# Fitting a minibinder to phosphoglycolate phosphatase

The surface this binder covers, on an alphaproteobacterial phosphoglycolate phosphatase, is formed by neighboring helices and their adjoining loops. It is rich in alanine, with leucine and several polar side chains mixed in.

Target sequence: MQGYTLVFDLDGTLIDTAPDLGHAANHVLTGEGLPSVPIETMRTWIGHGARTMIKRGLRYHGVERSSAEVDALLGRFLAYYTANIAVESRPYPGLPELLERTLAGGATLAVCTNKREQPSRLLLAALGLAGHFSAIAGADTFPVRKPDPGHLTGVIAQAGGDPKRSVFVGDSEIDVMTARSAGIPIIGVSFGYSEVPIREFKPDVVIDHYGEFDEALRHVLGRS

Starting binder sequence: MRSNAELYFYLLAQEILQLLKNGGDKEDIKEIIKGAKRFAEKQKDPEYQKFYKEFEKFVKSFGF

Backbone model:
């Protein structure tokens, strides 16, 4: 793996963040006098961002708010989420061991996420994982973000990597689109938050568990 | 390079400074501080207690 860069999406790929994001959304909704929405329902909203989670939570109860009102609710969401960044959030099974193994094999690791950079860093720090990554690019790190390939190629450059020796790992259509536009192989994970199964977007390989990762990596790199 | 414990509390301190600069809601700051305390109390690695004490001193200097 020497000279290779492995880039990961965050929510639904590295970390199961749905419980904490859902609690933050429900904190906002109950503060507006509305009932909670089941977290299982909100899982399919996460890939669309926190502002969308709030809007869909309001609409779930037949409520709409102005853009300015939603922005204020987003501020309260972010404060609560920051205070509770990693209460129930956990890496997906096998992930911490995978990160250690790939680093020991000489890989460079990076994060490419539509989550904002600071909460992404905070989450990874809280879970003891931040030191594994040479670069973390959130939604606000560059002038562009996924599905723009510049988000992915930009974080590879920040990590000191080579886009021609890189693999992207993600859970959604946006990740597949980003990797294709960048000309970078993509490993899809089936256990994330995609509403439509990720296999339908035809990533180069799909894995159901990180125990399958080494074989998937050999496949996309043409090594066996 | 910062350890995970140092980075966690550094990032929270930066968030609090940003809220103070922008006239943010003091209840949001109090919530972040309560979250930091809960998080630190659950950690077994003594480095988290070390940096929590520094964070606590920092927030007390702003009246929290």
């Amino acid at each position: 793996m020497q000279g290779y860069t492995l880039v990961f999406d965050l929510d639904g790929t590295l970390i199961d963040t749905a419980p904490d994001l859902g609690h933050a959304a429900n904190h906002v909704l109950t503060g507006e006098g509305l009932p909670s929405v089941p977290i299982e329902t909100m899982r399919t909203w996460i890939g669309h961002g926190a502002r969308t989670m709030i809007k869909r939570g309001l609409r779930y109860h037949g409520v709409e708010r102005s853009s300015a009102e939603v922005d204020a609710l987003l501020g309260r969401f972010l404060a609560y989420y920051t205070a509770n960044i990693a209460v129930e959030s956990r890496p997906y099974p096998g992930l911490p061991e995978l990160l250690e193994r790939t680093l020991a094999g000489g890989a460079t690791l990076a994060v490419c996420t539509n989550k904002r950079e600071q909460p992404s860093r905070l989450l990874l720090a809280a879970l003891g994982l931040a030191g594994h990554f040479s670069a973390i690019a959130g939604a606000d790190t560059f002038p562009v973000r996924k599905p723009d390939p510049g988000h992915l190629t930009g974080v590879i450059a920040q990590a000191g990597g080579d886009p021609k020796r890189s693999v992207f790992v993600g859970d959604s259509e946006i990740d597949v689109m980003t990797a294709r536009s960048a000309g970078i192989p993509i490993i899809g994970v089936s256990f994330g938050y995609s509403e439509v199964p990720i296999r339908e977007f035809k990533p180069d390989v799909v894995i159901d568990h990180y125990g399958e990762f080494d074989e998937a990596l050999r496949h996309v790199l043409g090594r066996s | 390079m910062r350890s995970n414990a140092e980075l966690y509390f550094y990032l929270l301190a930066q968030e609090i400074l940003q809220l103070l600069k922008n006239g943010g809601d003091k209840e949001d700051i109090k919530e972040i501080i309560k979250g930091a305390k809960r998080f630190a109390e659950k950690q077994k690695d003594p480095e988290y207690q070390k940096f929590y004490k520094e964070f606590e001193k920092f927030v007390k200097s702003f009246g929290f």

The binder's first helix lies against target Leu122, Ala125 and Ala126, while its second reaches Ala79, Thr82 and Asn84. The binder has 64 residues, and every residue numbered higher here belongs to the target.

All structures and effects on binding come from computational prediction, not measurement. Each variant is compared with the parent sequence, the best design so far, and its swaps carry forward only if it becomes the new parent.

## The first helix

Problem: Binder Tyr8 rests against target Leu122 and Ala126. What does Tyr8Met do?

Solution: The swap is predicted to be tolerated, and the parent stays. Methionine reaches the same residues, suggesting that this contact does not require a ring.

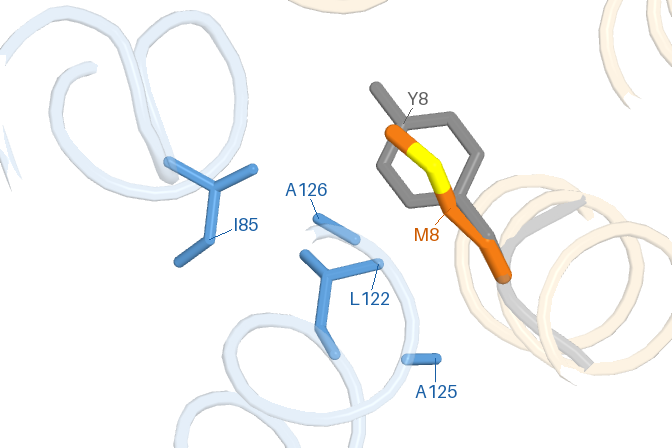
Tyr8Met, with the old side chain in gray, the new one in orange, and target Ile85, Leu122, Ala125 and Ala126 in blue. In every panel, a dashed line is a polar contact in that particular model; the text goes by what most predictions agree on, which may be fewer bonds.

Problem: Binder Glu15 only grazes target Thr82 and Gln118. How does Glu15Met fare?

Solution: Computed binding goes up, and Met15 joins the parent sequence. It settles against Thr82, Gln118 and Pro119, although binder Leu11 lets go of Gln118 and Asn4 loses its hydrogen bond to Ala130. A nonpolar chain probably suits this uncharged patch better than a carboxylate, which is costly to remove from water.

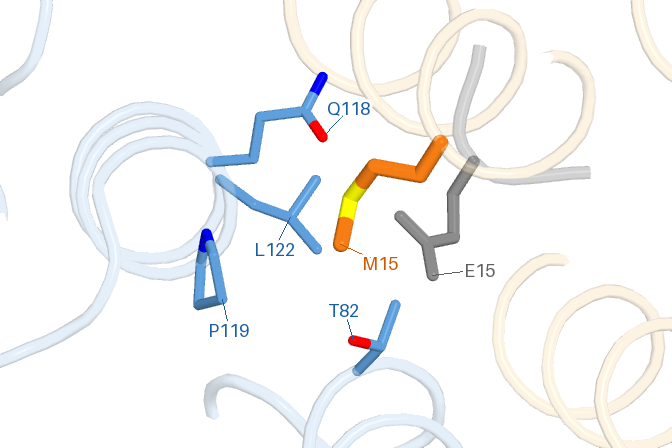
Glu15Met beside target Thr82, Gln118, Pro119 and Leu122.

## The second helix and its surroundings

Problem: Binder Ile32 sits on target Ala79 and Thr82. What happens when Ile32Val removes one carbon?

Solution: The prediction hardly moves, so Ile32 stays. Valine keeps both partners, apparently supplying enough branched, nonpolar surface.

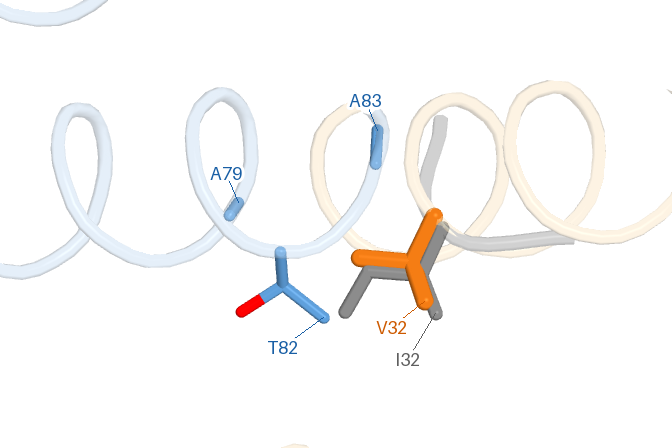
Ile32Val beside target Ala79, Thr82 and Ala83.

Problem: Asp25, in a binder loop, now forms a salt bridge with target Arg76, while Tyr48, in the third helix, has no lasting target contact. What comes of Asp25Ser/Tyr48Trp?

Solution: The pair is predicted to improve binding, and both swaps carry forward. The salt bridge disappears and Trp48 just brushes Ala125 and Ala126. Elsewhere, Asn4 regains its bond to the Ala130 backbone and Met15 leaves Thr82. These contacts do not clearly explain the gain, and neither swap can be credited alone.

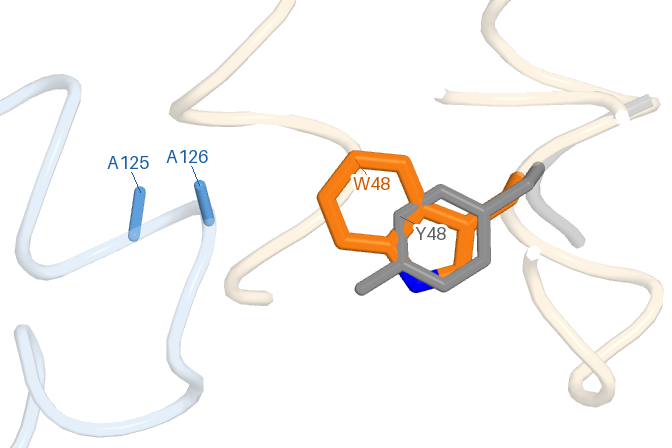
Tyr48Trp near target Ala125 and Ala126.

## Across both contact helices

Problem: Binder Asn4 touches target Ala125 and Gly128 and hydrogen-bonds to the Ala130 backbone, while Tyr8 covers Leu122 and Ala126. How does Asn4Asp/Tyr8Ala compare?

Solution: It comes out behind in the prediction and is dropped. Asp4 keeps its packing but lacks the hydrogen bond, and Ala8 only skims Leu122 and Ala125. Lost bulk at position 8 is a plausible cause, though this variant cannot separate the swaps.

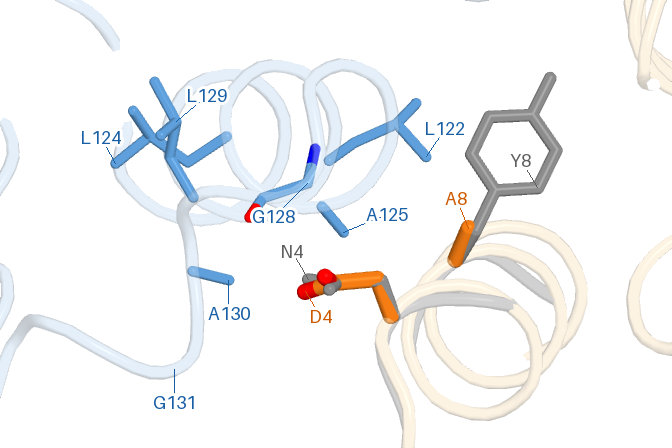
Asn4Asp/Tyr8Ala with target residues including Leu122, Ala125, Gly128 and Ala130.

Problem: Binder Ile32 still meets target Ala79 and Thr82. What is the effect of Ile32Ser?

Solution: Computed binding goes down sharply, and the parent keeps isoleucine. Serine touches Ala83 instead, while Met15 trades Leu122 for Thr82. Since valine is tolerated, the likely trouble is that a small, polar side chain cannot cover the target's methyl groups.

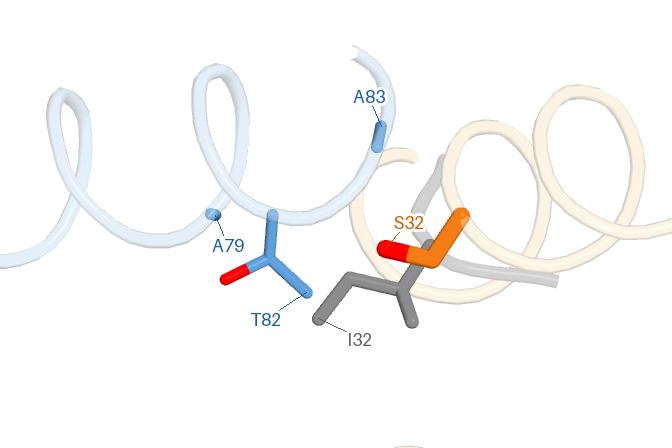
Ile32Ser beside target Ala79, Thr82 and Ala83.

Problem: Binder Met15 lies against target Gln118, Pro119 and Leu122, and Ile32 against Ala79 and Thr82. Where does Met15Phe/Ile32Val land?

Solution: It comes out about level in the calculation, leaving the parent in place. Phe15 turns toward Leu78, Ala79 and Thr82, while Val32 retains only Thr82. The ring's new packing may offset what is given up.

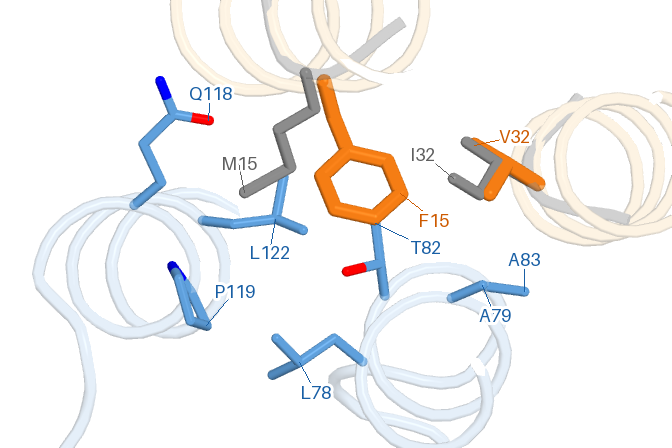
Met15Phe/Ile32Val among target residues including Leu78, Ala79, Thr82, Gln118, Pro119 and Leu122.

Problem: Binder Asn4 contacts target Ala125, Gly128 and Ala130, and Leu11 leans on Arg121 and Leu122. What follows from Asn4Tyr/Leu11Trp?

Solution: The pair is predicted to be severely damaging and is discarded. The binder shifts on the target, with Tyr4 on Ala125 and Trp11 on Gln118. Binder Leu7 loses Ala125, Leu12 loses Leu122, and Tyr8 moves from Ala126 to Thr82 and Ala83. One or both rings may be too large for the original arrangement.

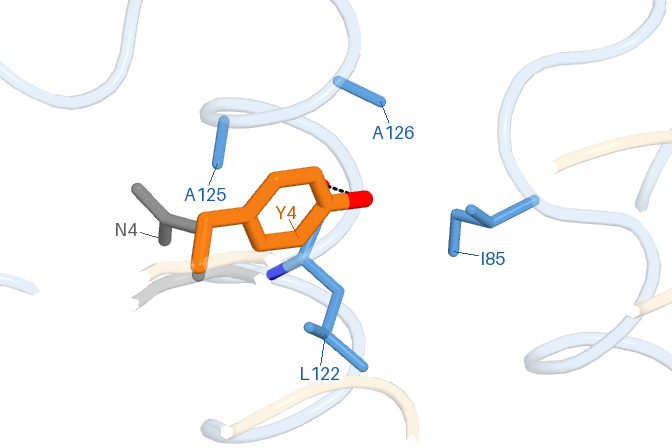
Asn4Tyr, with the old binder overlaid on the new pose, near target Ile85, Leu122, Ala125 and Ala126.

## Around target Leu122 and Ala126

Problem: Binder Tyr8 and Phe39 both touch target Ala126, and Tyr8 also meets Leu122. What does Tyr8Phe/Phe39His change?

Solution: Predicted binding is much the same, and neither swap is kept. Phe8 preserves the packing, so the tyrosine hydroxyl seems dispensable. His39 stays on Ala126 and hydrogen-bonds to its backbone, while Ile32 exchanges Ala79 for Ala83.

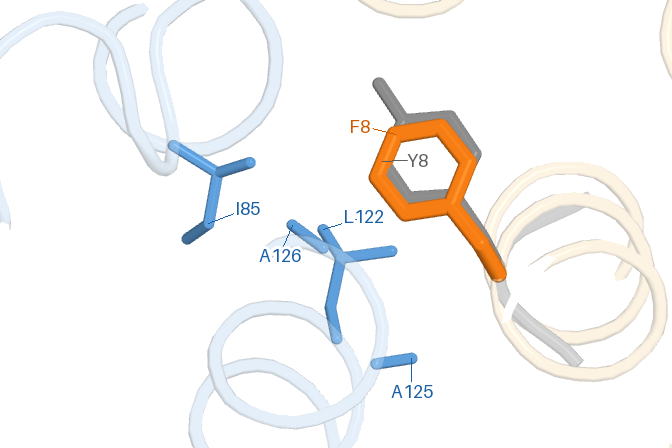
Tyr8Phe beside target Ile85, Leu122, Ala125 and Ala126.

Problem: What about Phe39His alone, replacing the binder's phenyl ring on target Ala126?

Solution: The calculation has no clear preference, so Phe39 remains. The backbone hydrogen bond and the shift of Ile32 both recur. The new bond may only repay the cost of drawing a polar ring out of water.

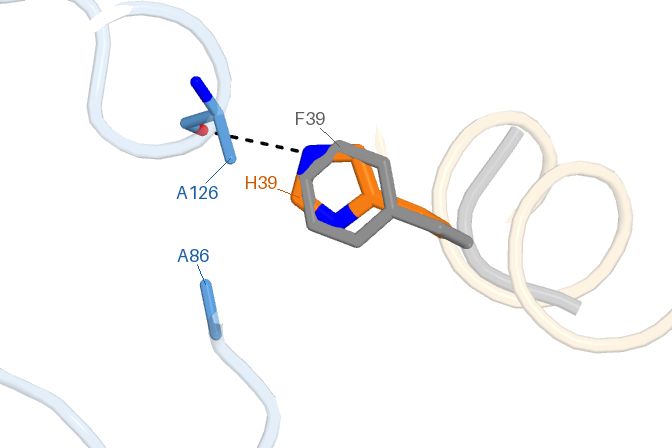
Phe39His beside target Ala86 and Ala126.

Problem: Binder Leu12 rests on target Leu122, and Phe39 on Ala126. How does Leu12Ile/Phe39His do?

Solution: It is predicted to be tolerated, without displacing the parent. Ile12 holds Leu122, His39 again bonds to Ala126, and Met15 picks up Thr82. Position 12 appears to accept either branching pattern.

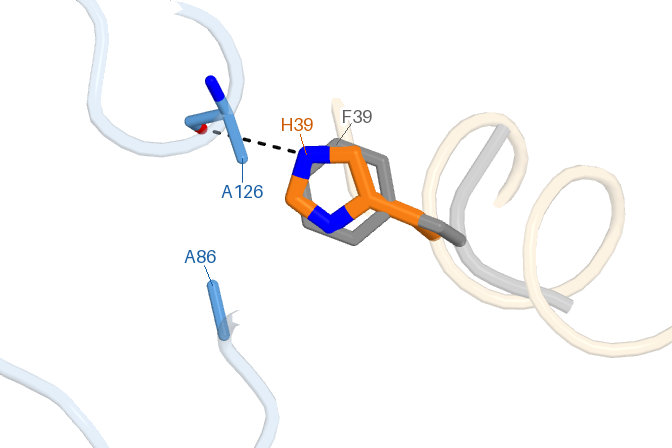
Phe39His in this variant, with target Ala86 and Ala126.

## Polar side chains and their neighbors

Problem: Binder Asn4 sits by target Ala125 and Gly128, bonded to Ala130, while Lys34 makes no consistent target contact. What results from Asn4Asp/Lys34Glu?

Solution: Computed binding holds steady, and the parent is unchanged. Asp4 keeps its packing and, this time, the backbone bond, while Glu34 stays off the target. This points toward Tyr8Ala as the likelier liability in Asn4Asp/Tyr8Ala.

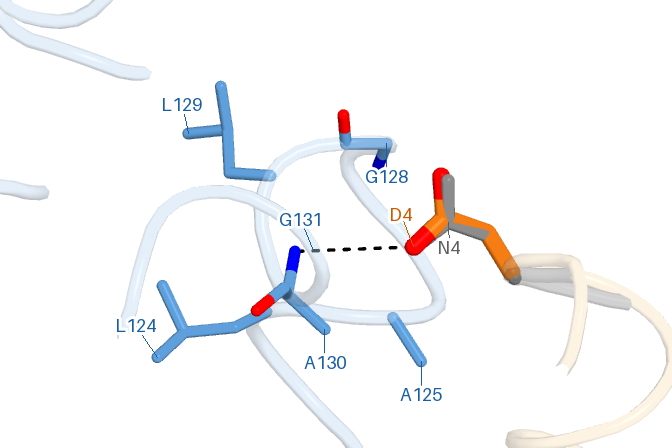
Asn4Asp with target residues including Ala125, Gly128 and Ala130.

Problem: Binder Leu11 presses on target Arg121 and Leu122, and Phe39 on Ala126. How does the interface respond to Leu11Glu/Phe39Leu?

Solution: The variant roughly ties with the parent in the prediction and is not adopted. Both positions keep their partners, with no salt bridge appearing between Glu11 and Arg121. Binder Arg38 and Gln43 gain hydrogen bonds to the backbones of Ala83 and Ala126, respectively, perhaps balancing packing lost by Leu7 and Tyr8.

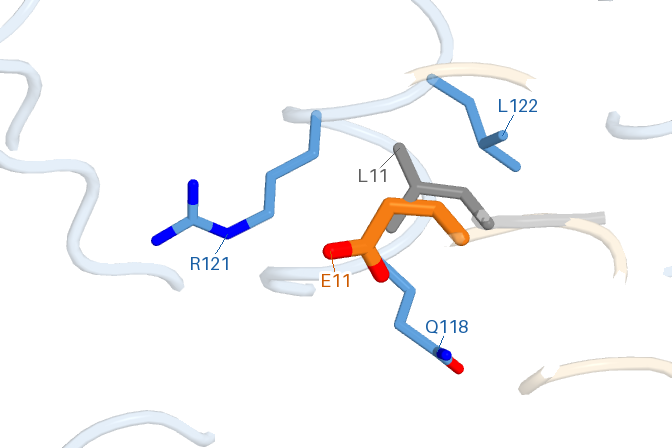
Leu11Glu beside target Gln118, Arg121 and Leu122.

Problem: Binder Gln14 lightly touches target Gln118, and Met15 covers Gln118, Pro119 and Leu122. What does Gln14Asn/Met15Phe bring?

Solution: The calculation neither favors nor disfavors it, so the parent stands. Asn14 remains marginal, Phe15 again moves to Leu78, Ala79 and Thr82, and Arg38 loses its bond to Asn84. Position 15 seems able to use either target helix.

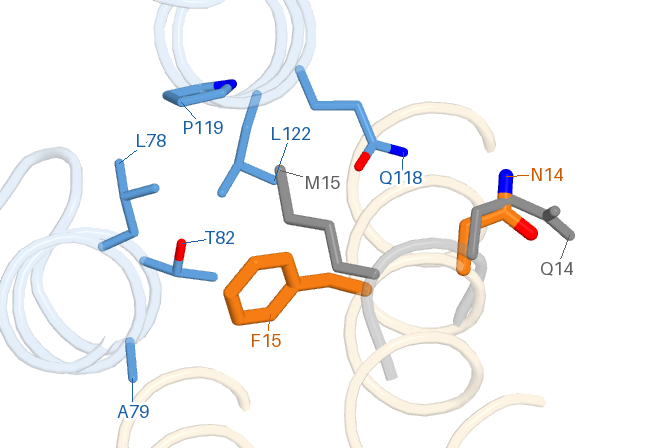
Gln14Asn/Met15Phe among target Leu78, Ala79, Thr82, Gln118, Pro119 and Leu122.

Problem: Binder Asp28 lies against target Ala79. What happens with the longer side chain of Asp28Glu?

Solution: The swap is predicted to be neutral, and Asp28 stays. Glutamate offers the same charge and the same contact, so its extra reach apparently adds little.

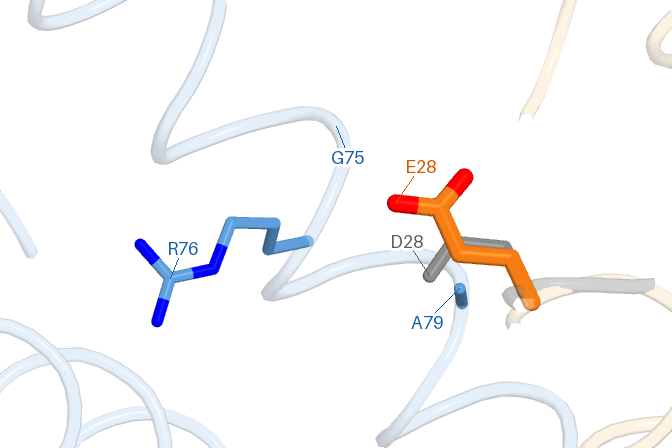
Asp28Glu near target Gly75, Arg76 and Ala79.

## The whole interface

The best design carries Glu15Met/Asp25Ser/Tyr48Trp. It is predicted to bind better than the start, and its interface is modelled with confidence.

Final binder sequence: MRSNAELYFYLLAQMILQLLKNGGSKEDIKEIIKGAKRFAEKQKDPEWQKFYKEFEKFVKSFGF

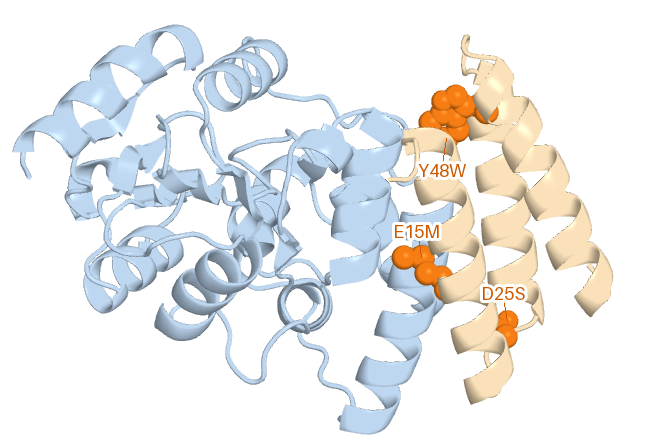
The final complex, with the target in pale blue, the binder in pale orange, and Glu15Met, Asp25Ser and Tyr48Trp as orange spheres.

The predictions favor nonpolar coverage of both target helices. Binder Leu7, Tyr8, Leu11, Leu12 and Phe39 cover the patch around target Leu122, Ala125 and Ala126, while Ile32 covers Ala79 and Thr82. Between the patches, position 15 does better with methionine than glutamate, and phenylalanine is tolerated in paired swaps. Asn4 and Arg38 add hydrogen bonds to target Ala130 and Asn84. Ser25 and Trp48 are favored together, for unclear reasons.

The calculations support a sizable side chain at position 8 (tyrosine, phenylalanine or methionine), isoleucine or valine at 32, and a compact polar residue at 4. Position 39 is more permissive, though an added hydrogen bond there brings no computed gain. The predictions argue against serine at 32, against Asn4Asp/Tyr8Ala, and against placing large aromatic rings at 4 and 11 together.